# Nanobody variants against a HicB family protein

The target is a HicB family protein from Bacillota, possibly a single domain of it.

Target sequence: MLKTYPAIFHKEGTGYWVEFPEFGGGTEGKNIDEAMKNAREILENVLASYIDEGMALPTPSDILKIEVLDGFVSMIQIDPAPFVRSNKALGKM

Starting nanobody, numbered sequentially along the chain: QVQLQESGGGLVQAGGSLRLSCAASGYPVSKLLMAWYRQAPGKEREFVAAIDFAGWIAYADSVKGRFTISRDNAKNTVYLQMNSLKPEDTAVYYCAARRTGGGTSRLYWGQGTQVTVSS

Predicted complex (target, then binder):
Amino acid sequence: MLKTYPAIFHKEGTGYWVEFPEFGGGTEGKNIDEAMKNAREILENVLASYIDEGMALPTPSDILKIEVLDGFVSMIQIDPAPFVRSNKALGKM
Amino acid sequence: QVQLQESGGGLVQAGGSLRLSCAASGYPVSKLLMAWYRQAPGKEREFVAAIDFAGWIAYADSVKGRFTISRDNAKNTVYLQMNSLKPEDTAVYYCAARRTGGGTSRLYWGQGTQVTVSS
Repeated sequence: MLKTYPAIFHKEGTGYWVEFPEFGGGTEGKNIDEAMKNAREILENVLASYIDEGMALPTPSDILKIEVLDGFVSMIQIDPAPFVRSNKALGKM
Repeated sequence: QVQLQESGGGLVQAGGSLRLSCAASGYPVSKLLMAWYRQAPGKEREFVAAIDFAGWIAYADSVKGRFTISRDNAKNTVYLQMNSLKPEDTAVYYCAARRTGGGTSRLYWGQGTQVTVSS
């Protein structure tokens, strides 16, 4: 079950800090590869948390209507299922 | 429509401290990303610090350890505590906000407050 959400990659020096319009909570990386890897991990965890808590997933923002001063927007696609099952298997329901 | 008003700027000696405030109206700061940017004469506006609606915080490398961003939801205000100020921190400081959700994300800007750090 793949999910796709926008992330805003704000350039800072040689690295990036990353913002998710729908979820808050972010991450950073010293370069684009690290920032992207960390962004995927955050999204996996936050979506798994929504699913585990029975919360409705928000509608993704339209990437073409996101205003950015200092960086770019990319869509991030992940599958949260492995992280939800791990939590339920640990009895944290 | 979000309206932002900065305050707390002024003249301070190097090594000193100053606290900026950004009062928001028209929307709760608890549902915004709030950020500080600054612009020195002849330079591009640069990122300083941000706090998002979930409480995650980012800082520019040049201010880490010296500046602290915080939020008071009851006063609908975001703060920037600036310690160990340097002459290179001299700039107009702008508060910015991003309202997200519903398929759009738009930036709002305050008018700015001058910070001058003398040696």

All structures and outcomes here come from computational prediction, and none has been measured.

## 1. L33F and G101S

Leu33 in CDR1 rests against target Trp17 and Glu19, while Gly101 in CDR3 grazes target Ser61. Predicted affinity increases greatly over the start, and this variant becomes the parent.

Phe33 keeps both partners, Ser101 has no steady contact, and binder Thr100 now reaches target Glu22. An aromatic ring may fit better against Trp17, but neither replacement is tested alone.

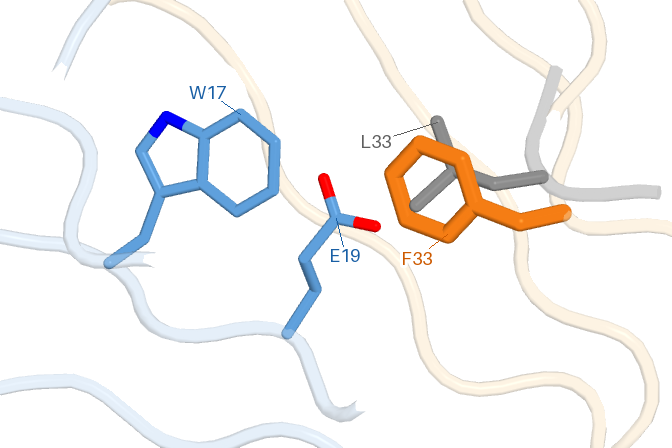
L33F beside target Trp17 and Glu19, with the old side chain gray, the new one orange and target residues blue. Each close-up shows one of several predicted models, with close polar atoms joined by dashes; a bond that most other predictions lack is treated as absent in the text.

## 2. G55D and A58P

In CDR2, Gly55 has no steady partner and Ala58 touches target Trp17. The pair is predicted to be beneficial, and both replacements are carried forward.

Pro58 stays against Trp17, and Asp55 finds no lasting contact. Binder Trp56 gains target Val18 and Glu19 but loses its hydrogen bond to the Gly26 backbone, and binder Ala50 leaves Trp17. The benefit may come from a resettling of CDR2, driven by either replacement.

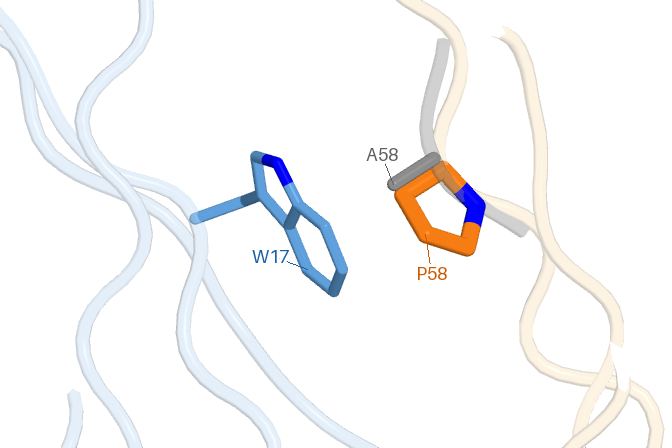
A58P next to target Trp17.

## 3. P58W and S105K

Binder Pro58 touches target Trp17. Ser105 in CDR3 lies against target Ile66 and forms backbone-to-backbone hydrogen bonds with Lys65 and Glu67. The modelled interaction gets much weaker, so the parent stays.

Trp58 contacts target Trp17, Val18 and Gly26 and bonds to the Thr27 backbone. Lys105 reaches target Pro21 and Ser61 but loses the Lys65 bond. Binder Tyr37 and Trp56 also let go of target Asp70 and Trp17, respectively, suggesting that the added bulk displaces established contacts.

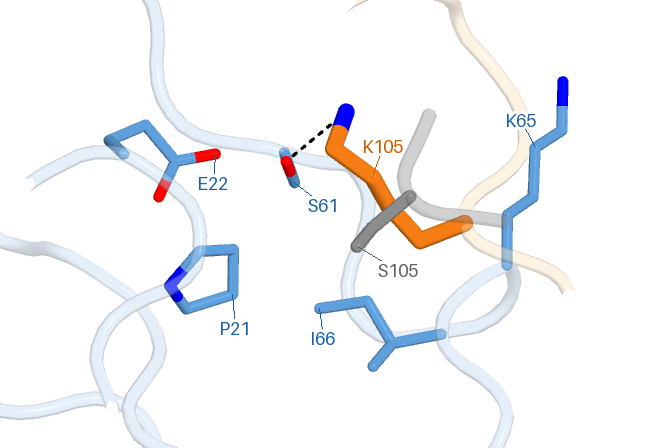
S105K among target Pro21, Glu22, Ser61, Lys65 and Ile66.

## 4. D52E and W56M

Asp52 in CDR2 hydrogen-bonds to the backbone of target Gly25, and nearby Trp56 covers target Trp17 to Glu19 and Gly25 to Thr27. This variant is expected to be a far weaker binder and is dropped.

It cannot be placed reliably on the target. Glycines leave backbone exposed for a flat ring to lie on, which methionine may cover poorly, and the longer glutamate could also disturb the Gly25 bond.

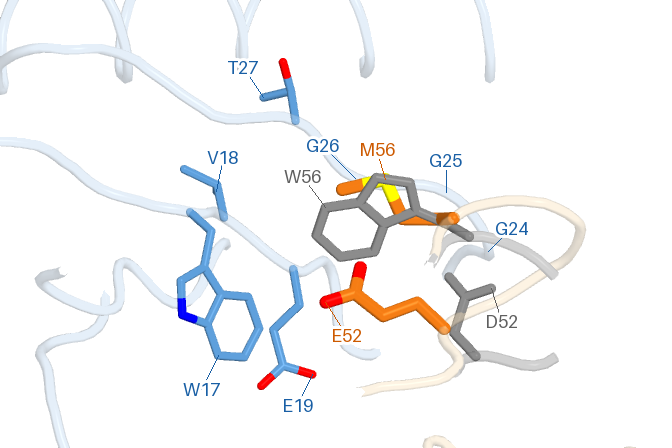
W56M and D52E overlaid on the parent's pose, near target Trp17 to Glu19 and Gly24 to Thr27.

## 5. L107Y

Leu107 in CDR3 contacts target Glu67, Val68 and Leu69, and its backbone bonds to Glu67. The replacement is computed to be unfavorable and is not kept.

Tyr107 retains the bond but loses Val68. Binder Arg98 loses target Ile8 and its bond to the Glu67 backbone, and binder Thr100 loses its bond to target Pro21. The larger ring probably shifts CDR3.

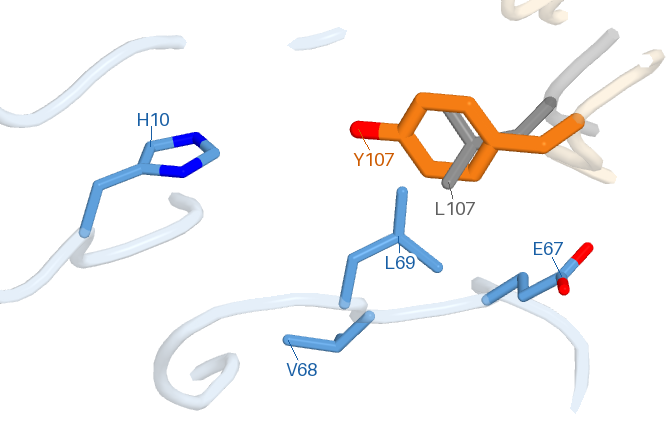
L107Y with target His10, Glu67, Val68 and Leu69.

## 6. P58E and S105Y

Binder Pro58 sits on target Trp17, and binder Ser105 runs alongside target Lys65 to Glu67. Predicted affinity decreases sharply, leaving the parent in place.

No dependable binding geometry emerges. Glu58 might be repelled by target Glu12 and Glu28, and Tyr105 might crowd the backbone pairing, but their effects cannot be separated.

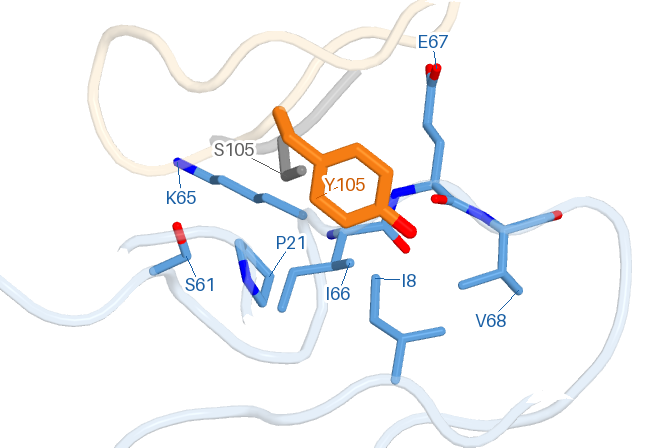
S105Y overlaid on the parent's pose, near target Ile8, Pro21, Ser61 and Lys65 to Val68.

## 7. F33Y and L107D

Binder Phe33 touches target Trp17 and Glu19, while binder Leu107 lies along target Glu67 to Leu69. Together the replacements are predicted to be strongly deleterious, and neither is retained.

The complex is too uncertain for contacts to be read. Asp107 would put a negative charge near Glu67 and remove nonpolar packing, a plausible penalty, though the Tyr33 hydroxyl may also contribute.

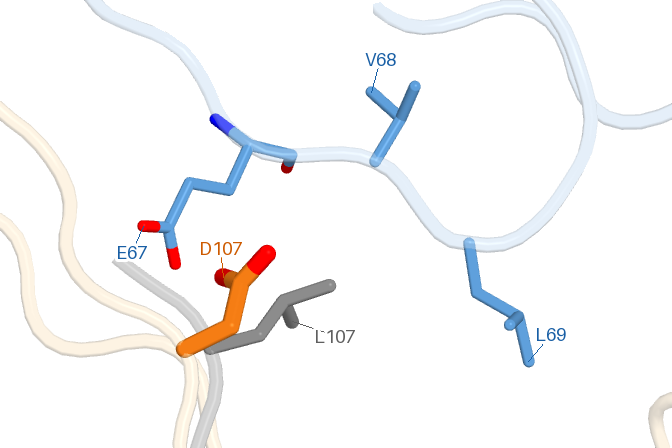
L107D overlaid on the parent's pose, beside target Glu67, Val68 and Leu69.

## 8. T100A

Thr100 in CDR3 contacts target Pro21 and Glu22 and hydrogen-bonds to the Pro21 backbone. With alanine, the modelled interaction gets much weaker, so threonine stays.

Ala100 only brushes Pro21. Binder Thr104 and Ser105 lose their hold on target Lys65, and binder Trp56 loses target Glu19. Threonine's hydroxyl and methyl groups likely anchor this part of CDR3.

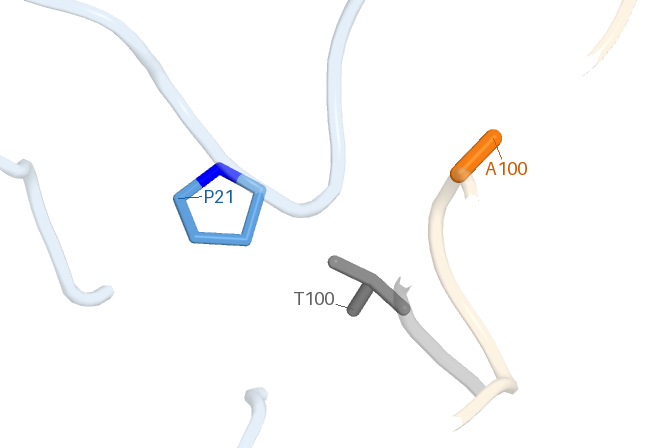
T100A at target Pro21, with the parent overlaid on the variant's pose.

## 9. W56T and S105F

Binder Trp56 spans target Trp17 to Glu19 and Gly25 to Thr27, and binder Ser105 pairs with the backbone of target Lys65 and Glu67. The combination is computed to be highly unfavorable and is set aside.

The nanobody has no trustworthy placement. Losing the broad ring at 56, forcing a ring into 105, or both could be responsible.

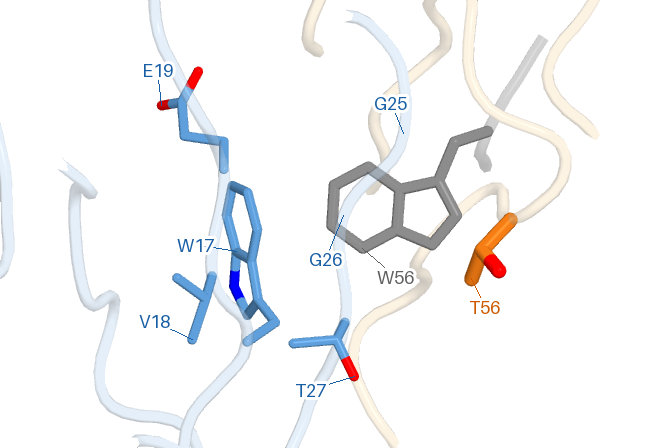
W56T overlaid on the parent's pose, with target Trp17 to Glu19 and Gly25 to Thr27.

## 10. P58I and R106Y

Binder Pro58 contacts target Trp17, and Arg106 in CDR3 leans on target Glu67. Predicted affinity decreases, and the parent is unchanged.

Ile58 still meets Trp17, but Tyr106 has no steady partner. Binder Trp56 loses target Val18 and Glu19, and binder Thr104 loses target Lys65. Both loops appear to shift, so the cost cannot be assigned to one replacement.

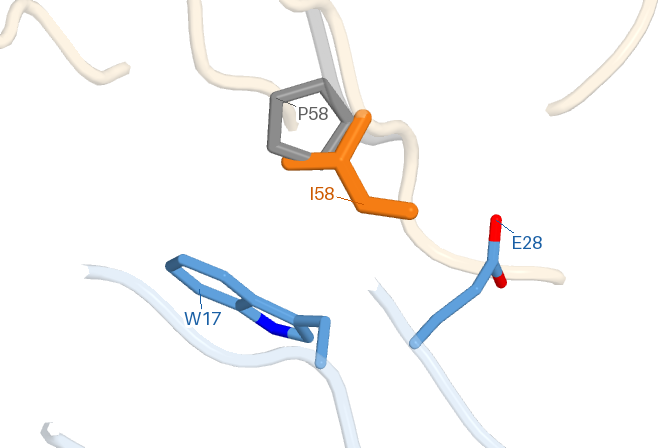
P58I with target Trp17 and Glu28.

## 11. F33L and W56Y

Binder Phe33 and Trp56 both touch target Trp17 and Glu19, with Trp56 also covering Val18 and Gly25 to Thr27. The pair is predicted to be roughly neutral and is not adopted.

Leu33 touches only Glu19. Tyr56 covers Trp17 and Gly25 to Thr27 and bonds to the Thr27 backbone, while binder Arg98 adds packing against Glu19. Tyrosine seems a workable substitute for tryptophan. Either it offsets a cost of Leu33, or Phe33 matters less than variant 1 suggests.

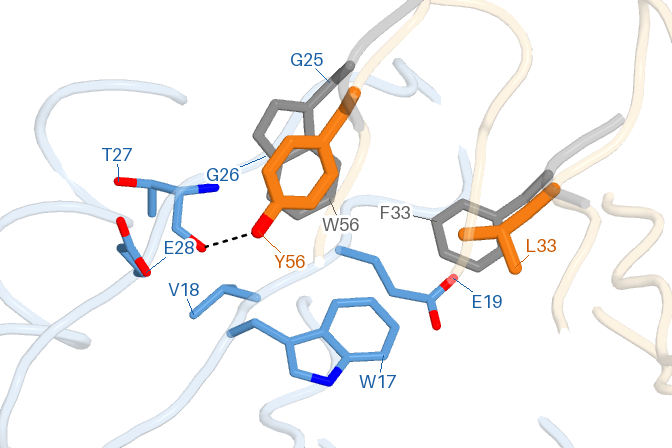
W56Y and F33L near target Trp17 to Glu19 and Gly25 to Glu28.

## 12. S105W

Binder Ser105 sits against target Ile66, between its backbone bonds to Lys65 and Glu67. The tryptophan variant is expected to be a much weaker binder and is discarded.

Its position on the target is uncertain. This lone replacement supports the inference that closely paired backbones leave little room for bulk at 105.

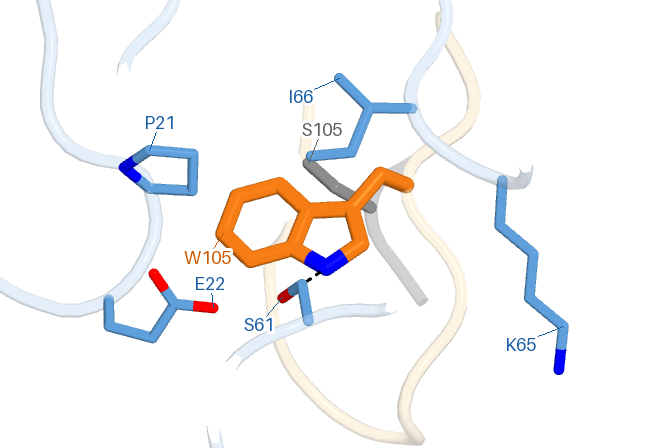
S105W with target Pro21, Glu22, Ser61, Lys65 and Ile66.

## 13. W56L

Binder Trp56 bridges the target's Trp17 to Glu19 strand and Gly25 to Thr27 segment. Leucine is predicted to be strongly deleterious, so tryptophan remains.

Leu56 reaches only Trp17 and Gly25, and binder Leu107 loses target Leu69. Given the tolerance for tyrosine in variant 11, this surface appears to need a flat aromatic ring, with hydrophobicity alone falling short.

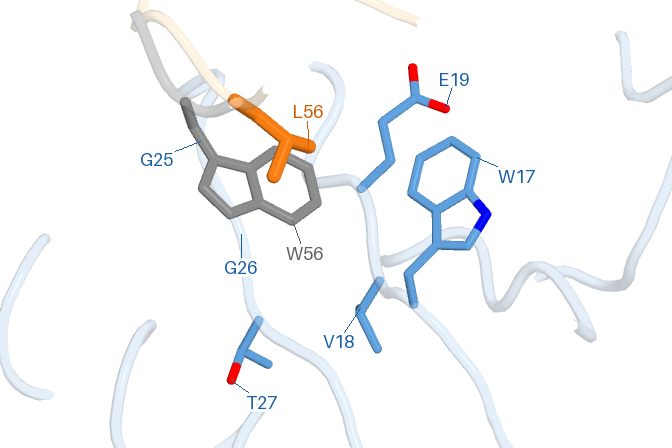
W56L beside target Trp17 to Glu19 and Gly25 to Thr27.

## 14. D52Y and T104N

Binder Asp52 bonds to the backbone of target Gly25, and Thr104 in CDR3 touches target Lys65. The modelled interaction gets far weaker, and both replacements are dropped.

Tyr52 contacts target Glu19, Gly24 and Gly25 without the hydrogen bond, while Asn104 keeps Lys65. Binder Trp56, Arg98 and Leu107 each lose some packing. The lost bond and extra bulk at 52 are the likelier cause, although D52Y is not tested alone.

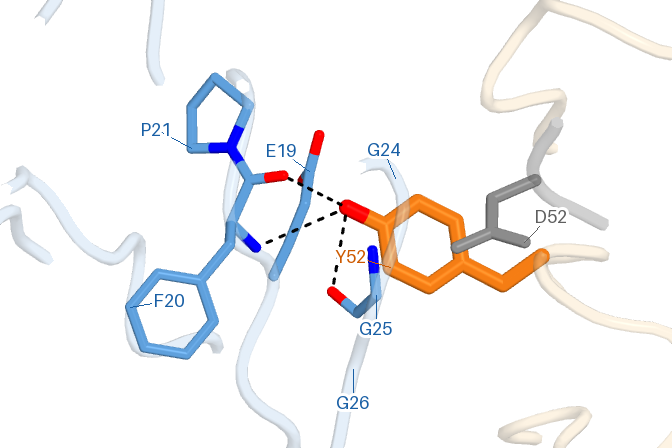
D52Y among target Glu19 to Pro21 and Gly24 to Gly26.

## 15. P58K

Binder Pro58 touches only target Trp17. Predicted affinity increases with lysine, and this variant becomes the parent.

Lys58 keeps Trp17 and adds salt bridges to target Glu12 and Glu28. Binder Trp56 regains its bond to target Gly26 while losing Val18 and Glu19, and binder Leu107 leaves target Leu69. Lysine probably suits the site because its hydrocarbon stem can lie on the ring while its charged tip reaches the acids.

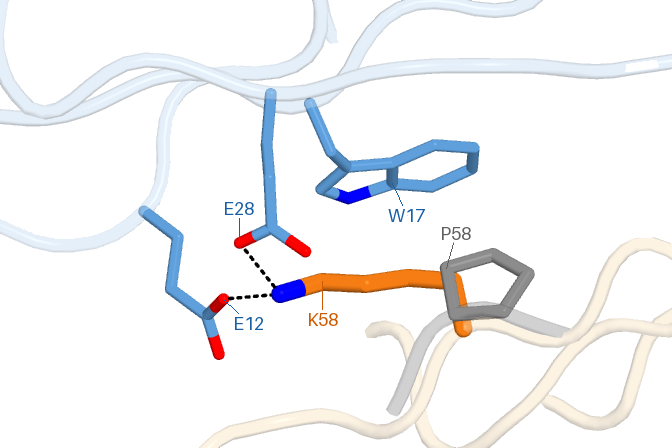
P58K with target Glu12, Trp17 and Glu28.

## 16. R106H

In this parent, binder Arg106 rests on target Glu67 and forms a salt bridge with it. Predicted affinity is essentially unchanged by histidine, and the parent is kept.

His106 makes only glancing contact with Glu67. The salt bridge therefore seems to add little, perhaps because water competes for it.

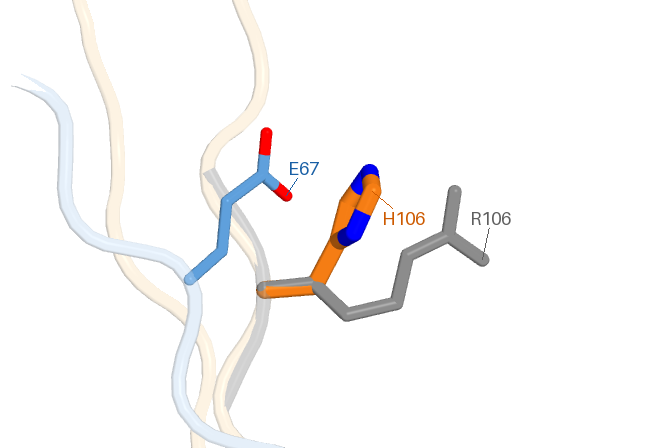
R106H next to target Glu67.

## 17. G103Y and S105T

In CDR3, Gly103 pairs with the backbone of target Asp62, and Ser105 with that of target Lys65 and Glu67 while touching Ile66. The variant is computed to be unfavorable and is not carried forward.

Tyr103 keeps its bond and adds target Thr59. Thr105 retains Lys65 and Ile66 but now bonds to the Glu67 backbone through its side chain. Binder Arg106 loses Glu67, and framework Arg45 loses target Leu69. Either larger residue may nudge the loop out of alignment.

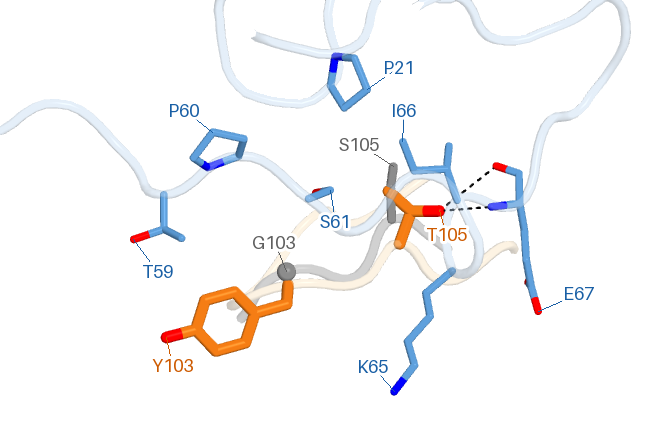
S105T and G103Y near target Pro21, Thr59 to Ser61 and Lys65 to Glu67.

## Final design

Variant 15 ranks best overall and is expected to be a much stronger binder than the start, from which it differs by L33F, G55D, A58K and G101S.

Final sequence: QVQLQESGGGLVQAGGSLRLSCAASGYPVSKLFMAWYRQAPGKEREFVAAIDFADWIKYADSVKGRFTISRDNAKNTVYLQMNSLKPEDTAVYYCAARRTSGGTSRLYWGQGTQVTVSS

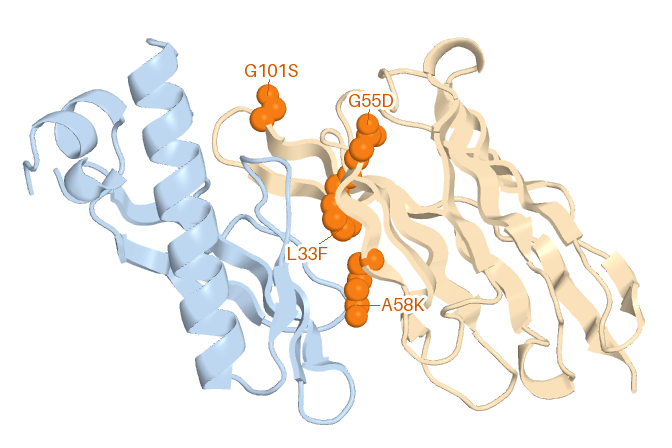
The final complex, with the target pale blue, the binder pale orange and side chains that differ from the start as orange spheres.

## What this target wants from a binder

Around target Trp17 and Gly24 to Gly26, the predictions favor an aromatic ring at binder position 56 and, less certainly, phenylalanine at 33 and a short hydrogen-bonding aspartate at 52. At 58 they favor lysine, which reaches target Glu12 and Glu28.

In CDR3, they favor threonine at 100 against target Pro21, a small serine at 105 for backbone pairing with target Lys65 and Glu67, and leucine at 107 beside target Val68. Position 106 tolerates histidine. Binder Arg98 forms a salt bridge with target Glu19, and framework Tyr37, Arg45 and Trp109 surround target Leu69, though no variant tests these residues.

The predictions argue against a nonaromatic residue at 56, alanine at 100, bulk at 105 and tyrosine at 107. Larger residues at 52 and acids at 58 or 107 also look unfavorable, but that evidence comes only from paired replacements.